Editing a nanobody against a DUF1971 domain

The target is a DUF1971 domain-containing protein from Alphaproteobacteria, and the sequence used may be a single domain of it. The binder is a 112-residue nanobody. All structures and binding effects described here are predicted by computation, and none has been measured.

Target sequence: MLNTFPNNLVRYSETSVFNEDTVPEGLQRNHKTKPGVWAKAVVTRGSIDYILEDTPEDVLRVDAGNFALIEPEVPHHVRVTGEVTFQLEFYRAQNT

Starting nanobody: EVQLVESGGGLVQAGGSLRLSCVASGITLRGRMHAWYRQPPGNERDWVATIGVKYIDYADSVKGRFTVSRDNAKNTLYLQMNSLEPEDTATYYCWDHWRDIWGQGTLVTVSS

Predicted complex (target, then binder):
Amino acid sequence: MLNTFPNNLVRYSETSVFNEDTVPEGLQRNHKTKPGVWAKAVVTRGSIDYILEDTPEDVLRVDAGNFALIEPEVPHHVRVTGEVTFQLEFYRAQNT
Amino acid sequence: EVQLVESGGGLVQAGGSLRLSCVASGITLRGRMHAWYRQPPGNERDWVATIGVKYIDYADSVKGRFTVSRDNAKNTLYLQMNSLEPEDTATYYCWDHWRDIWGQGTLVTVSS
């Protein structure tokens, strides 16, 4: 049971680890997860900007040791401006 | 320093209403997930409601009676509690998932 999510979410997948040179272009443009799919963008070095498309002026900077929570179907993108190491982890409800 | 401070608890008669507030400092509530929990006297802490960017959900026991909301300009989370019952008596806590941090709690007592 994850303290940071709805109680019934389980991790089922993850990406490779990205750096500033390998972050997919698709993460840096408007996109969203499928219905029922939650994600964490977990930063281990440097930082990313997490930006909601509905309120792009309010940038959430995610430093090393932290993560951004990504809710299902919420339009967003990641912005990388310097050295970084991060990975996406994917979650879904155990009974979906 | 990140802090969450709950307020608005008190004594209320059954059938009454209260609105709890959770003021955050050191973090921005927008773009994150927060929850209300409650701890009845002598019992475990129970989940009440969760609010994210678009996600909202409630425990079955409060659904239809409680409403969670957020004021991003005031960096404040709210819990509107209507049709209160004696079983709602508890210390209510807000919780920030980002840092796994709890407020100190606000006591709600519902008398018959």

The site combines strand residues of the target, including Trp38, Leu52, Leu60, Phe67 and Leu69, with its N-terminal stretch and loops carrying Asp54, Asp58, Glu71 and Val74. Numbering runs sequentially along each chain and follows no antibody scheme.

At the start, the binder's Met33 in CDR1 rests against the target's Pro6, Trp38, Leu69 and Glu71. In CDR2, Val53, Lys54 and Tyr55 hydrogen-bond to Glu71 through their backbone. In CDR3, Trp95 and His97 meet the N-terminal stretch, and Trp98 lies against Leu60 and Ala68. Every edit is to the binder, and each variant is built on and compared with the running best, initially this design.

The first variant combines G52W in CDR2 with D100W in CDR3, and predicted affinity is about unchanged. The binder's Gly52 only grazes the target's Glu71, whereas Trp52 covers Thr4, Phe5, Pro6, Trp38 and Glu71 and hydrogen-bonds to the Thr4 backbone. Trp100 newly reaches the target's Leu2. However, the pose shifts, and the binder's Tyr55 loses its bond to Glu71. Gains and losses appear to cancel, and the edits are dropped.

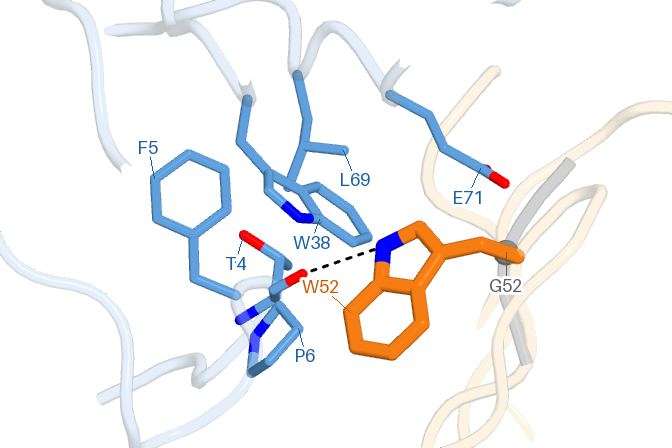
G52W beside the target's Thr4, Phe5, Pro6, Trp38 and Glu71, with the old side chain gray, the new one orange and target residues blue. These views use one predicted model apiece and draw its polar contacts as dashes; the text follows the consensus of the predictions, so the two can differ.

With K54D in CDR2, predicted affinity is lower. The binder's Lys54 lies against the target's Val74 and bonds through its backbone to Glu71, but the variant cannot be placed reliably. A plausible cause is repulsion between the new carboxylate and this acidic part of the target. Lysine stays.

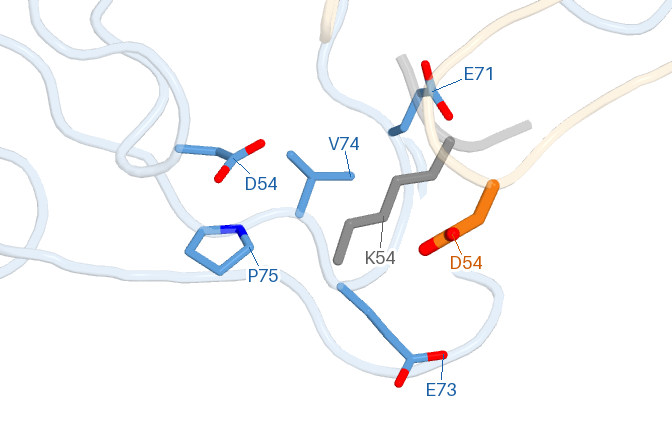
K54D with the target's Asp54, Glu71, Glu73 and Val74.

G31R and M33F in CDR1, together with D100S, leave the modelled interface about level. Arg31 forms a salt bridge with the target's Asp58 and leans on Leu52, which glycine only brushes. Phe33 keeps methionine's contacts with Trp38, Leu69 and Glu71 but trades Pro6 for Thr4, and position 100 stays out of steady contact. A new salt bridge need not bring a net gain, and nothing is carried forward.

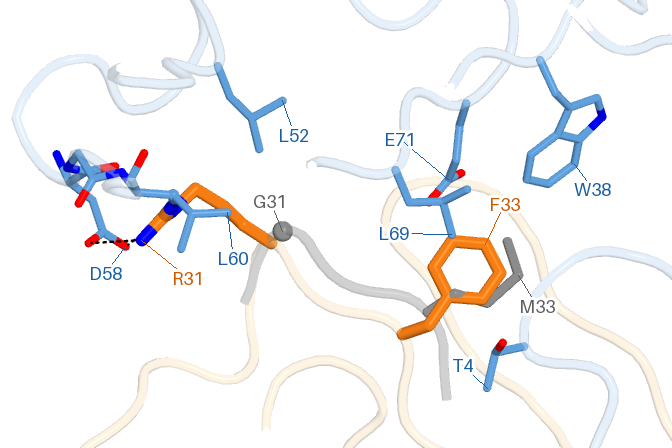
M33F and G31R with the target's Thr4, Trp38, Leu52, Asp58, Leu69 and Glu71.

Next come R32F, G52I and Y55L, and the modelled interface deteriorates. The binder's Arg32 and Gly52 have only marginal contacts, while the ring of Tyr55 sits against the target's Pro6 and Trp38. No dependable pose emerges. Losing that ring may matter, but the three edits cannot be separated, and all are discarded.

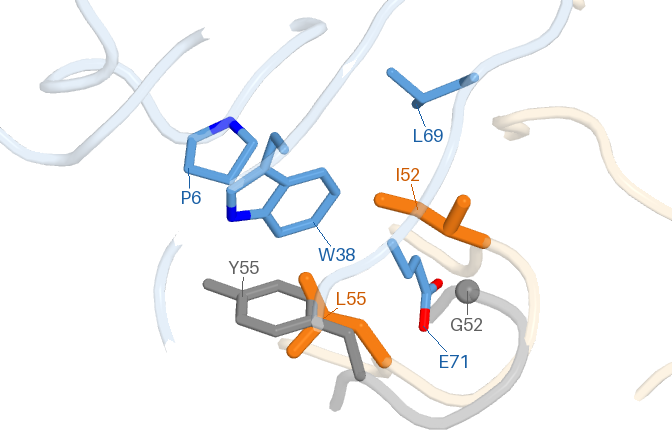
Y55L and G52I with the target's Pro6, Trp38, Leu69 and Glu71.

Combining R30N, G31R and Y55V also lowers predicted affinity. The binder's Arg30 skims the target's Thr55 and Asp58, and the variant's own contacts are too uncertain to read. Arg31 is tolerated in an earlier combination, so suspicion falls on the lost charge at 30 or on valine being too short to replace Tyr55 against Pro6 and Trp38. The running best stands.

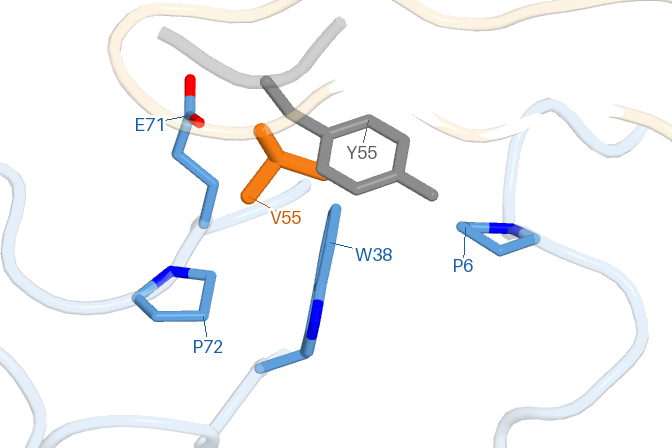
Y55V with the target's Pro6, Trp38, Glu71 and Pro72.

When K54N is paired with Y55R, the modelled interface deteriorates and the pair is rejected. Both positions originally bond to the target's Glu71, and the variant has no trustworthy placement. Arginine might seem suited to a nearby glutamate, but that bond comes from the backbone, while the Tyr55 side chain faces Pro6 and Trp38. An aromatic ring probably suits them better, though neither edit is tested alone here.

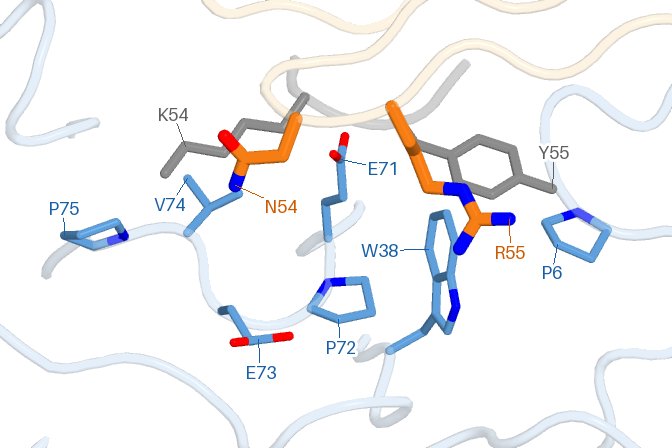
K54N and Y55R with the target's Pro6, Trp38, Glu71 and Val74.

In CDR3, W95N with H97Q leaves predicted affinity roughly where it is. Asn95 gives up tryptophan's contacts with the target's Asn3 and Thr4. Gln97 touches Asn3, losing histidine's hydrogen bond to the Thr4 backbone and its contacts with Phe67 and Leu69. Elsewhere the binder's Arg32 gains a bond to the Asp58 backbone. The original pair may contribute little in this pose, but with no gain the edits are set aside.

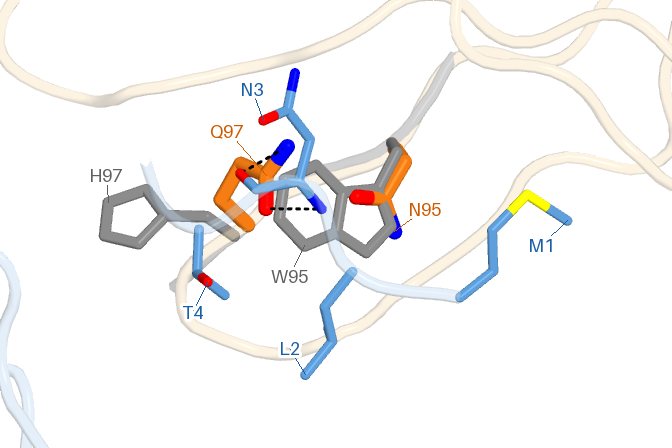
H97Q and W95N with the target's Met1, Leu2, Asn3 and Thr4, the old binder laid onto the new pose.

For R30H with G52K, predicted affinity is lower. The binder's Arg30 and Gly52 make only glancing contacts, with the target's Thr55 and Asp58 and with Glu71 respectively, and no reliable pose shows their replacements. Tryptophan is tolerated at 52, so size alone is an unlikely cause. Lysine's charge near Pro6 and Trp38, or the loss of Arg30, could be responsible. Neither edit is kept.

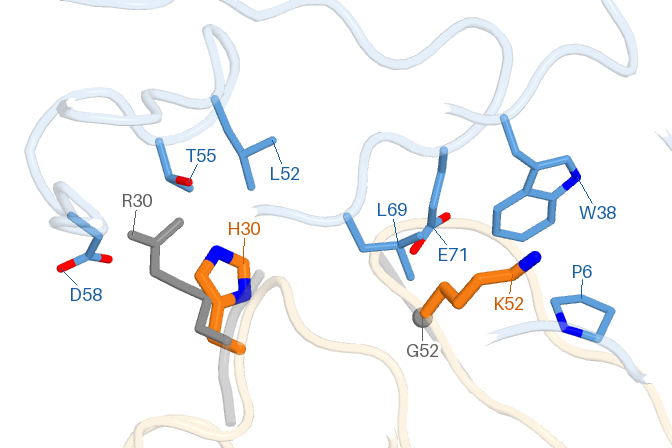
R30H and G52K with the target's Pro6, Trp38, Thr55, Asp58 and Glu71, the variant laid onto the earlier design's pose.

The following variant carries G31F, H97Y and W98N, and the modelled interface improves. Where glycine hardly reaches the target's Leu52, Phe31 spreads over Tyr50, Leu52, Asp58, Val59 and Leu60, a largely hydrophobic patch suited to an aromatic ring. Tyr97 gives up histidine's bond to Thr4 and lies against Lys40 and Leu69. Asn98 meets Phe67, leaving tryptophan's place at Leu60 and Ala68. The pose shifts, bringing the binder's framework Tyr37 against Thr4. The three edits share the credit and all enter the new running best.

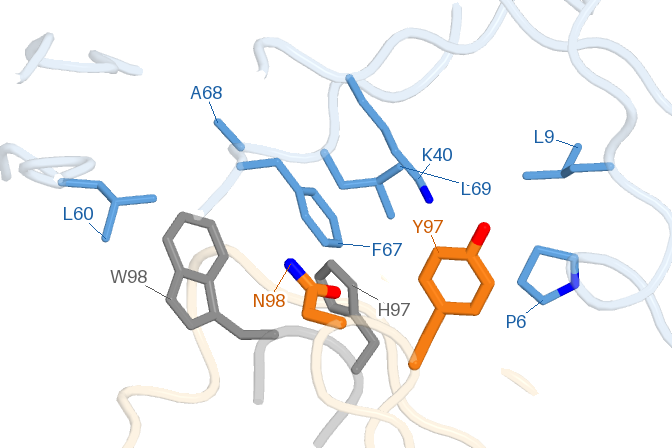
H97Y and W98N with the target's Lys40, Leu60, Phe67, Ala68 and Leu69.

R99H in CDR3 makes no appreciable difference to predicted affinity. Arginine and histidine alike just brush the target's Asn66, which suggests a position at the edge of the interface. Arg99 is retained.

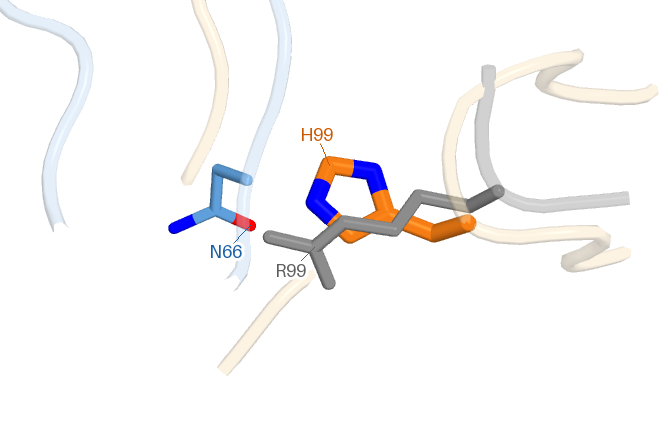
R99H with the target's Asn66.

With G52K, V53E and Y97E together, the modelled interface deteriorates sharply, and the variant cannot be positioned with confidence. In the running best, the binder's Val53 nestles against the target's Leu52, Glu71 and Val74, and Tyr97 covers Lys40 and Leu69. The edits probably force charges into greasy surroundings and set one glutamate beside Glu71. Any attraction between Glu97 and Lys40 evidently fails to compensate, and all three are dropped.

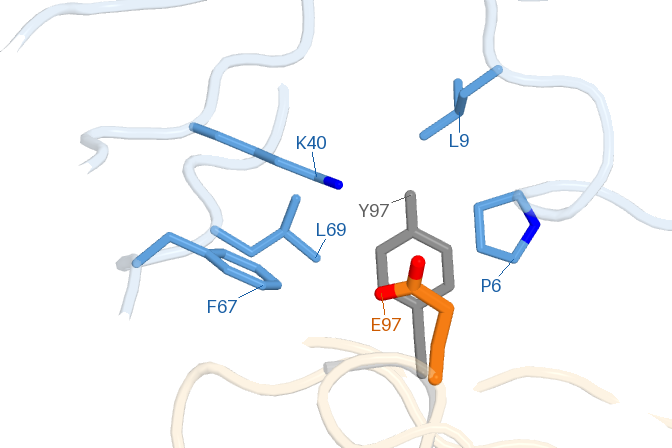
Y97E with the target's Pro6, Leu9, Lys40, Phe67 and Leu69, the variant laid onto the earlier design's pose.

Y97V and N98D give lower predicted affinity. Val97 loses tyrosine's contacts with the target's Lys40 and Leu69 and only skims Thr4 and Phe5, while Asp98 meets Phe67 as asparagine does. Valine's short reach is the more visible cause, although the added charge may also cost something. A new contact between the binder's Trp95 and the target's Leu2 does not offset this, and the pair is discarded.

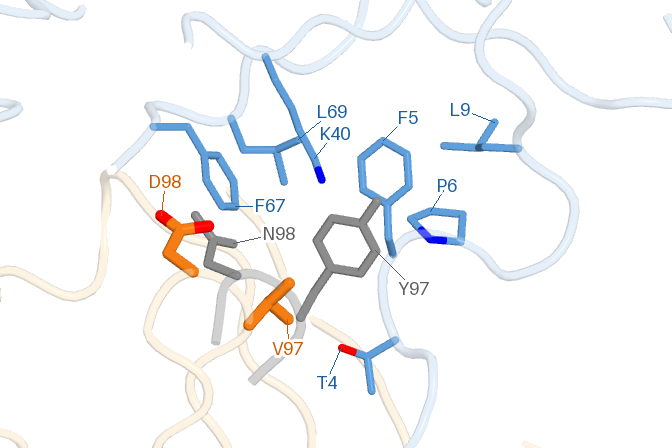
Y97V and N98D with the target's Thr4, Phe5, Lys40, Phe67 and Leu69.

Pairing K54N with R99T leaves the modelled interface much the same. The binder's Asn54 preserves the backbone bond to the target's Glu71 and the contact with Val74, while Thr99 loses a faint touch on Asn66. Position 54 therefore seems able to do without a positive charge, which points toward Y55R as the liability in the earlier K54N variant. The running best is unchanged.

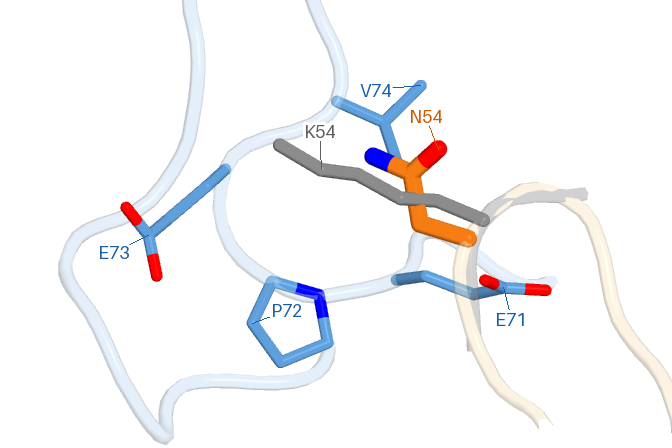
K54N with the target's Glu71, Pro72, Glu73 and Val74.

M33L alone raises predicted affinity and joins the running best. Like methionine, Leu33 contacts the target's Trp38 and Leu69, but it exchanges Glu71 for Phe5. A compact, branched side chain plausibly fits these hydrophobic neighbours better than flexible methionine does. Meanwhile the binder's Arg30 moves from the target's Thr55 to Asp58, and Tyr37 leaves Thr4.

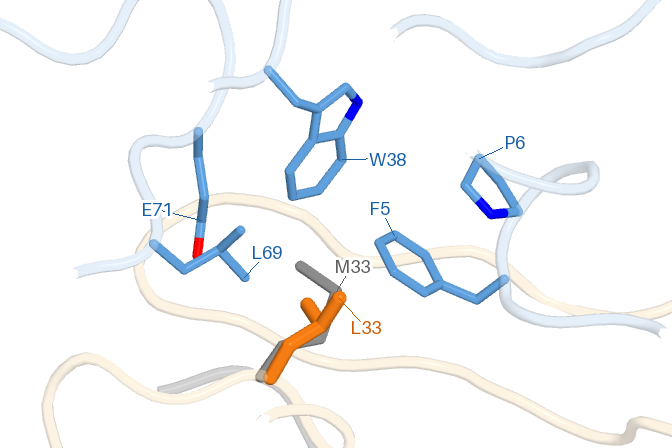
M33L with the target's Phe5, Pro6, Trp38, Leu69 and Glu71.

With T50I in CDR2, predicted affinity holds about steady. The binder's Ile50 keeps threonine's contact with the target's Phe5 and adds Pro6. Leu33, Trp95 and Tyr97 of the binder also gain Pro6, but Leu33 loses Phe5 and Trp95 loses Thr4. This looks like a rearrangement around the target's N-terminal stretch with no net benefit, so threonine stays.

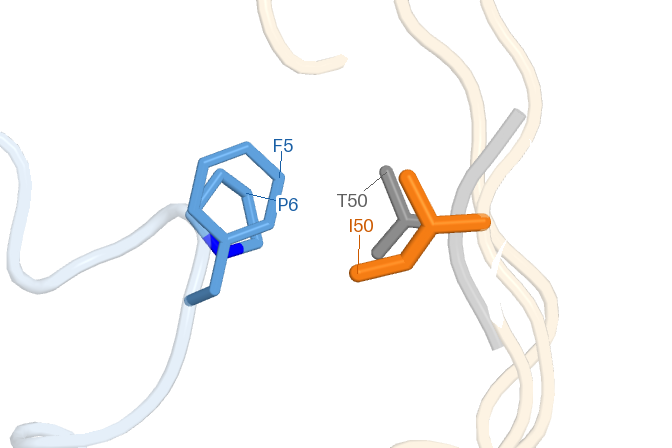
T50I with the target's Phe5 and Pro6.

Under F31G and N98Y, the modelled interface deteriorates greatly, leaving no credible pose. Glycine removes the ring that covers the target's Tyr50, Leu52, Asp58 and Leu60, and tyrosine adds bulk where Asn98 meets Phe67. Either could be damaging, and neither is kept.

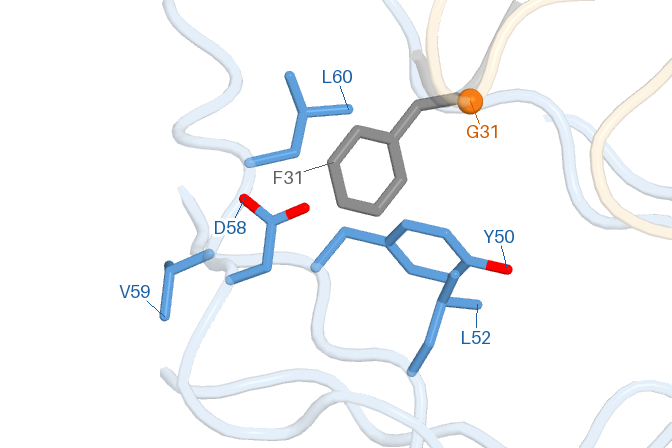
F31G with the target's Tyr50, Leu52, Asp58, Val59 and Leu60, the variant laid onto the earlier design's pose.

N98W restores the starting residue at that position, and predicted affinity is far lower. Yet Trp98 contacts the target's Leu60, Phe67 and Ala68 and hydrogen-bonds to the Phe67 backbone, where asparagine only rests on Phe67. These contacts do not explain the loss. One possibility is that tryptophan, acceptable at the start, now competes with the binder's Phe31 for room near Leu60. Asn98 stays.

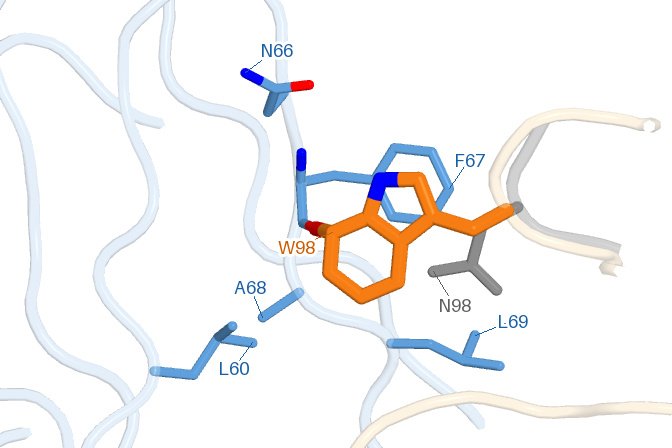
N98W with the target's Leu60, Asn66, Phe67, Ala68 and Leu69.

K54R with R99K gives higher predicted affinity, and both edits are kept. In the running best, the binder's Lys54 now forms a salt bridge with the target's Asp54, and Arg54 retains it along with the Glu71 bond and Val74 contact. Neither residue at 99 makes steady contact. Elsewhere the binder's Arg30 bonds to the target's Val59 backbone, Leu33 trades Phe5 for Pro6, Tyr37 reaches Leu2 and Trp95 leaves Thr4. Arginine's broad charged group may pair better with aspartate, but the contacts do not single out either edit.

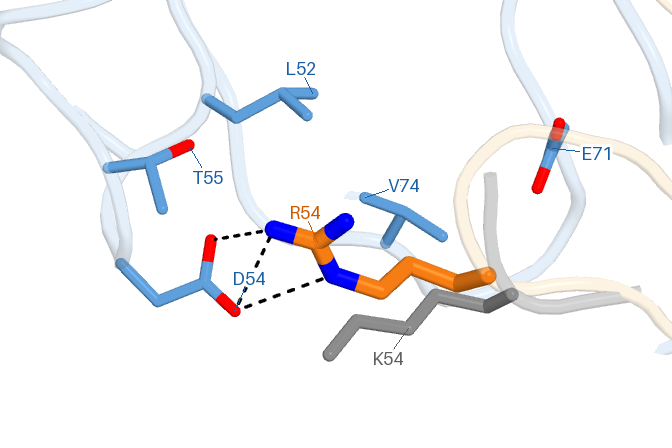
K54R with the target's Leu52, Asp54, Thr55, Glu71 and Val74.

That variant is the best overall, carrying G31F, M33L, K54R, H97Y, W98N and R99K. Its predicted affinity is far higher than that of the starting design, and its interface is modelled with confidence.

Final nanobody: EVQLVESGGGLVQAGGSLRLSCVASGITLRFRLHAWYRQPPGNERDWVATIGVRYIDYADSVKGRFTVSRDNAKNTLYLQMNSLEPEDTATYYCWDYNKDIWGQGTLVTVSS

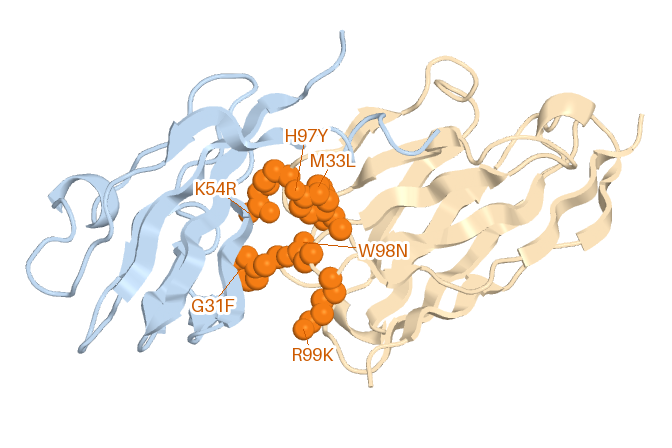
The whole final complex, with the target pale blue, the binder pale orange and side chains that differ from the start as orange spheres.

For this target, the predictions favor hydrophobic coverage bordered by positive charge. On the binder, they favor an aromatic ring at 31 over the target's Tyr50, Leu52 and Leu60, leucine at 33 against Pro6, Trp38 and Leu69, and tyrosine at 97 against Leu9, Lys40 and Leu69. The CDR2 backbone at 53 to 55 holds the target's Glu71, with Val53 beside Leu52 and Tyr55 against Phe5 and Trp38. The binder's Arg30 and Arg54 pair with the target's Asp58 and Asp54, while Thr50, Trp95 and framework residues Tyr37, Arg45, Trp47 and Trp102 engage the N-terminal stretch. Position 98 is best kept small, with asparagine against Phe67, and 99 appears permissive.

The predictions most clearly disfavor aspartate at binder position 54 and, in the improved pose, tryptophan at 98. Less certainly, because the edits come in combinations, they argue against replacing Arg30 or Tyr55, stripping the ring from 31, shortening or charging Tyr97, and placing charges at 52 or 53. Added contacts alone are a poor guide to predicted affinity here.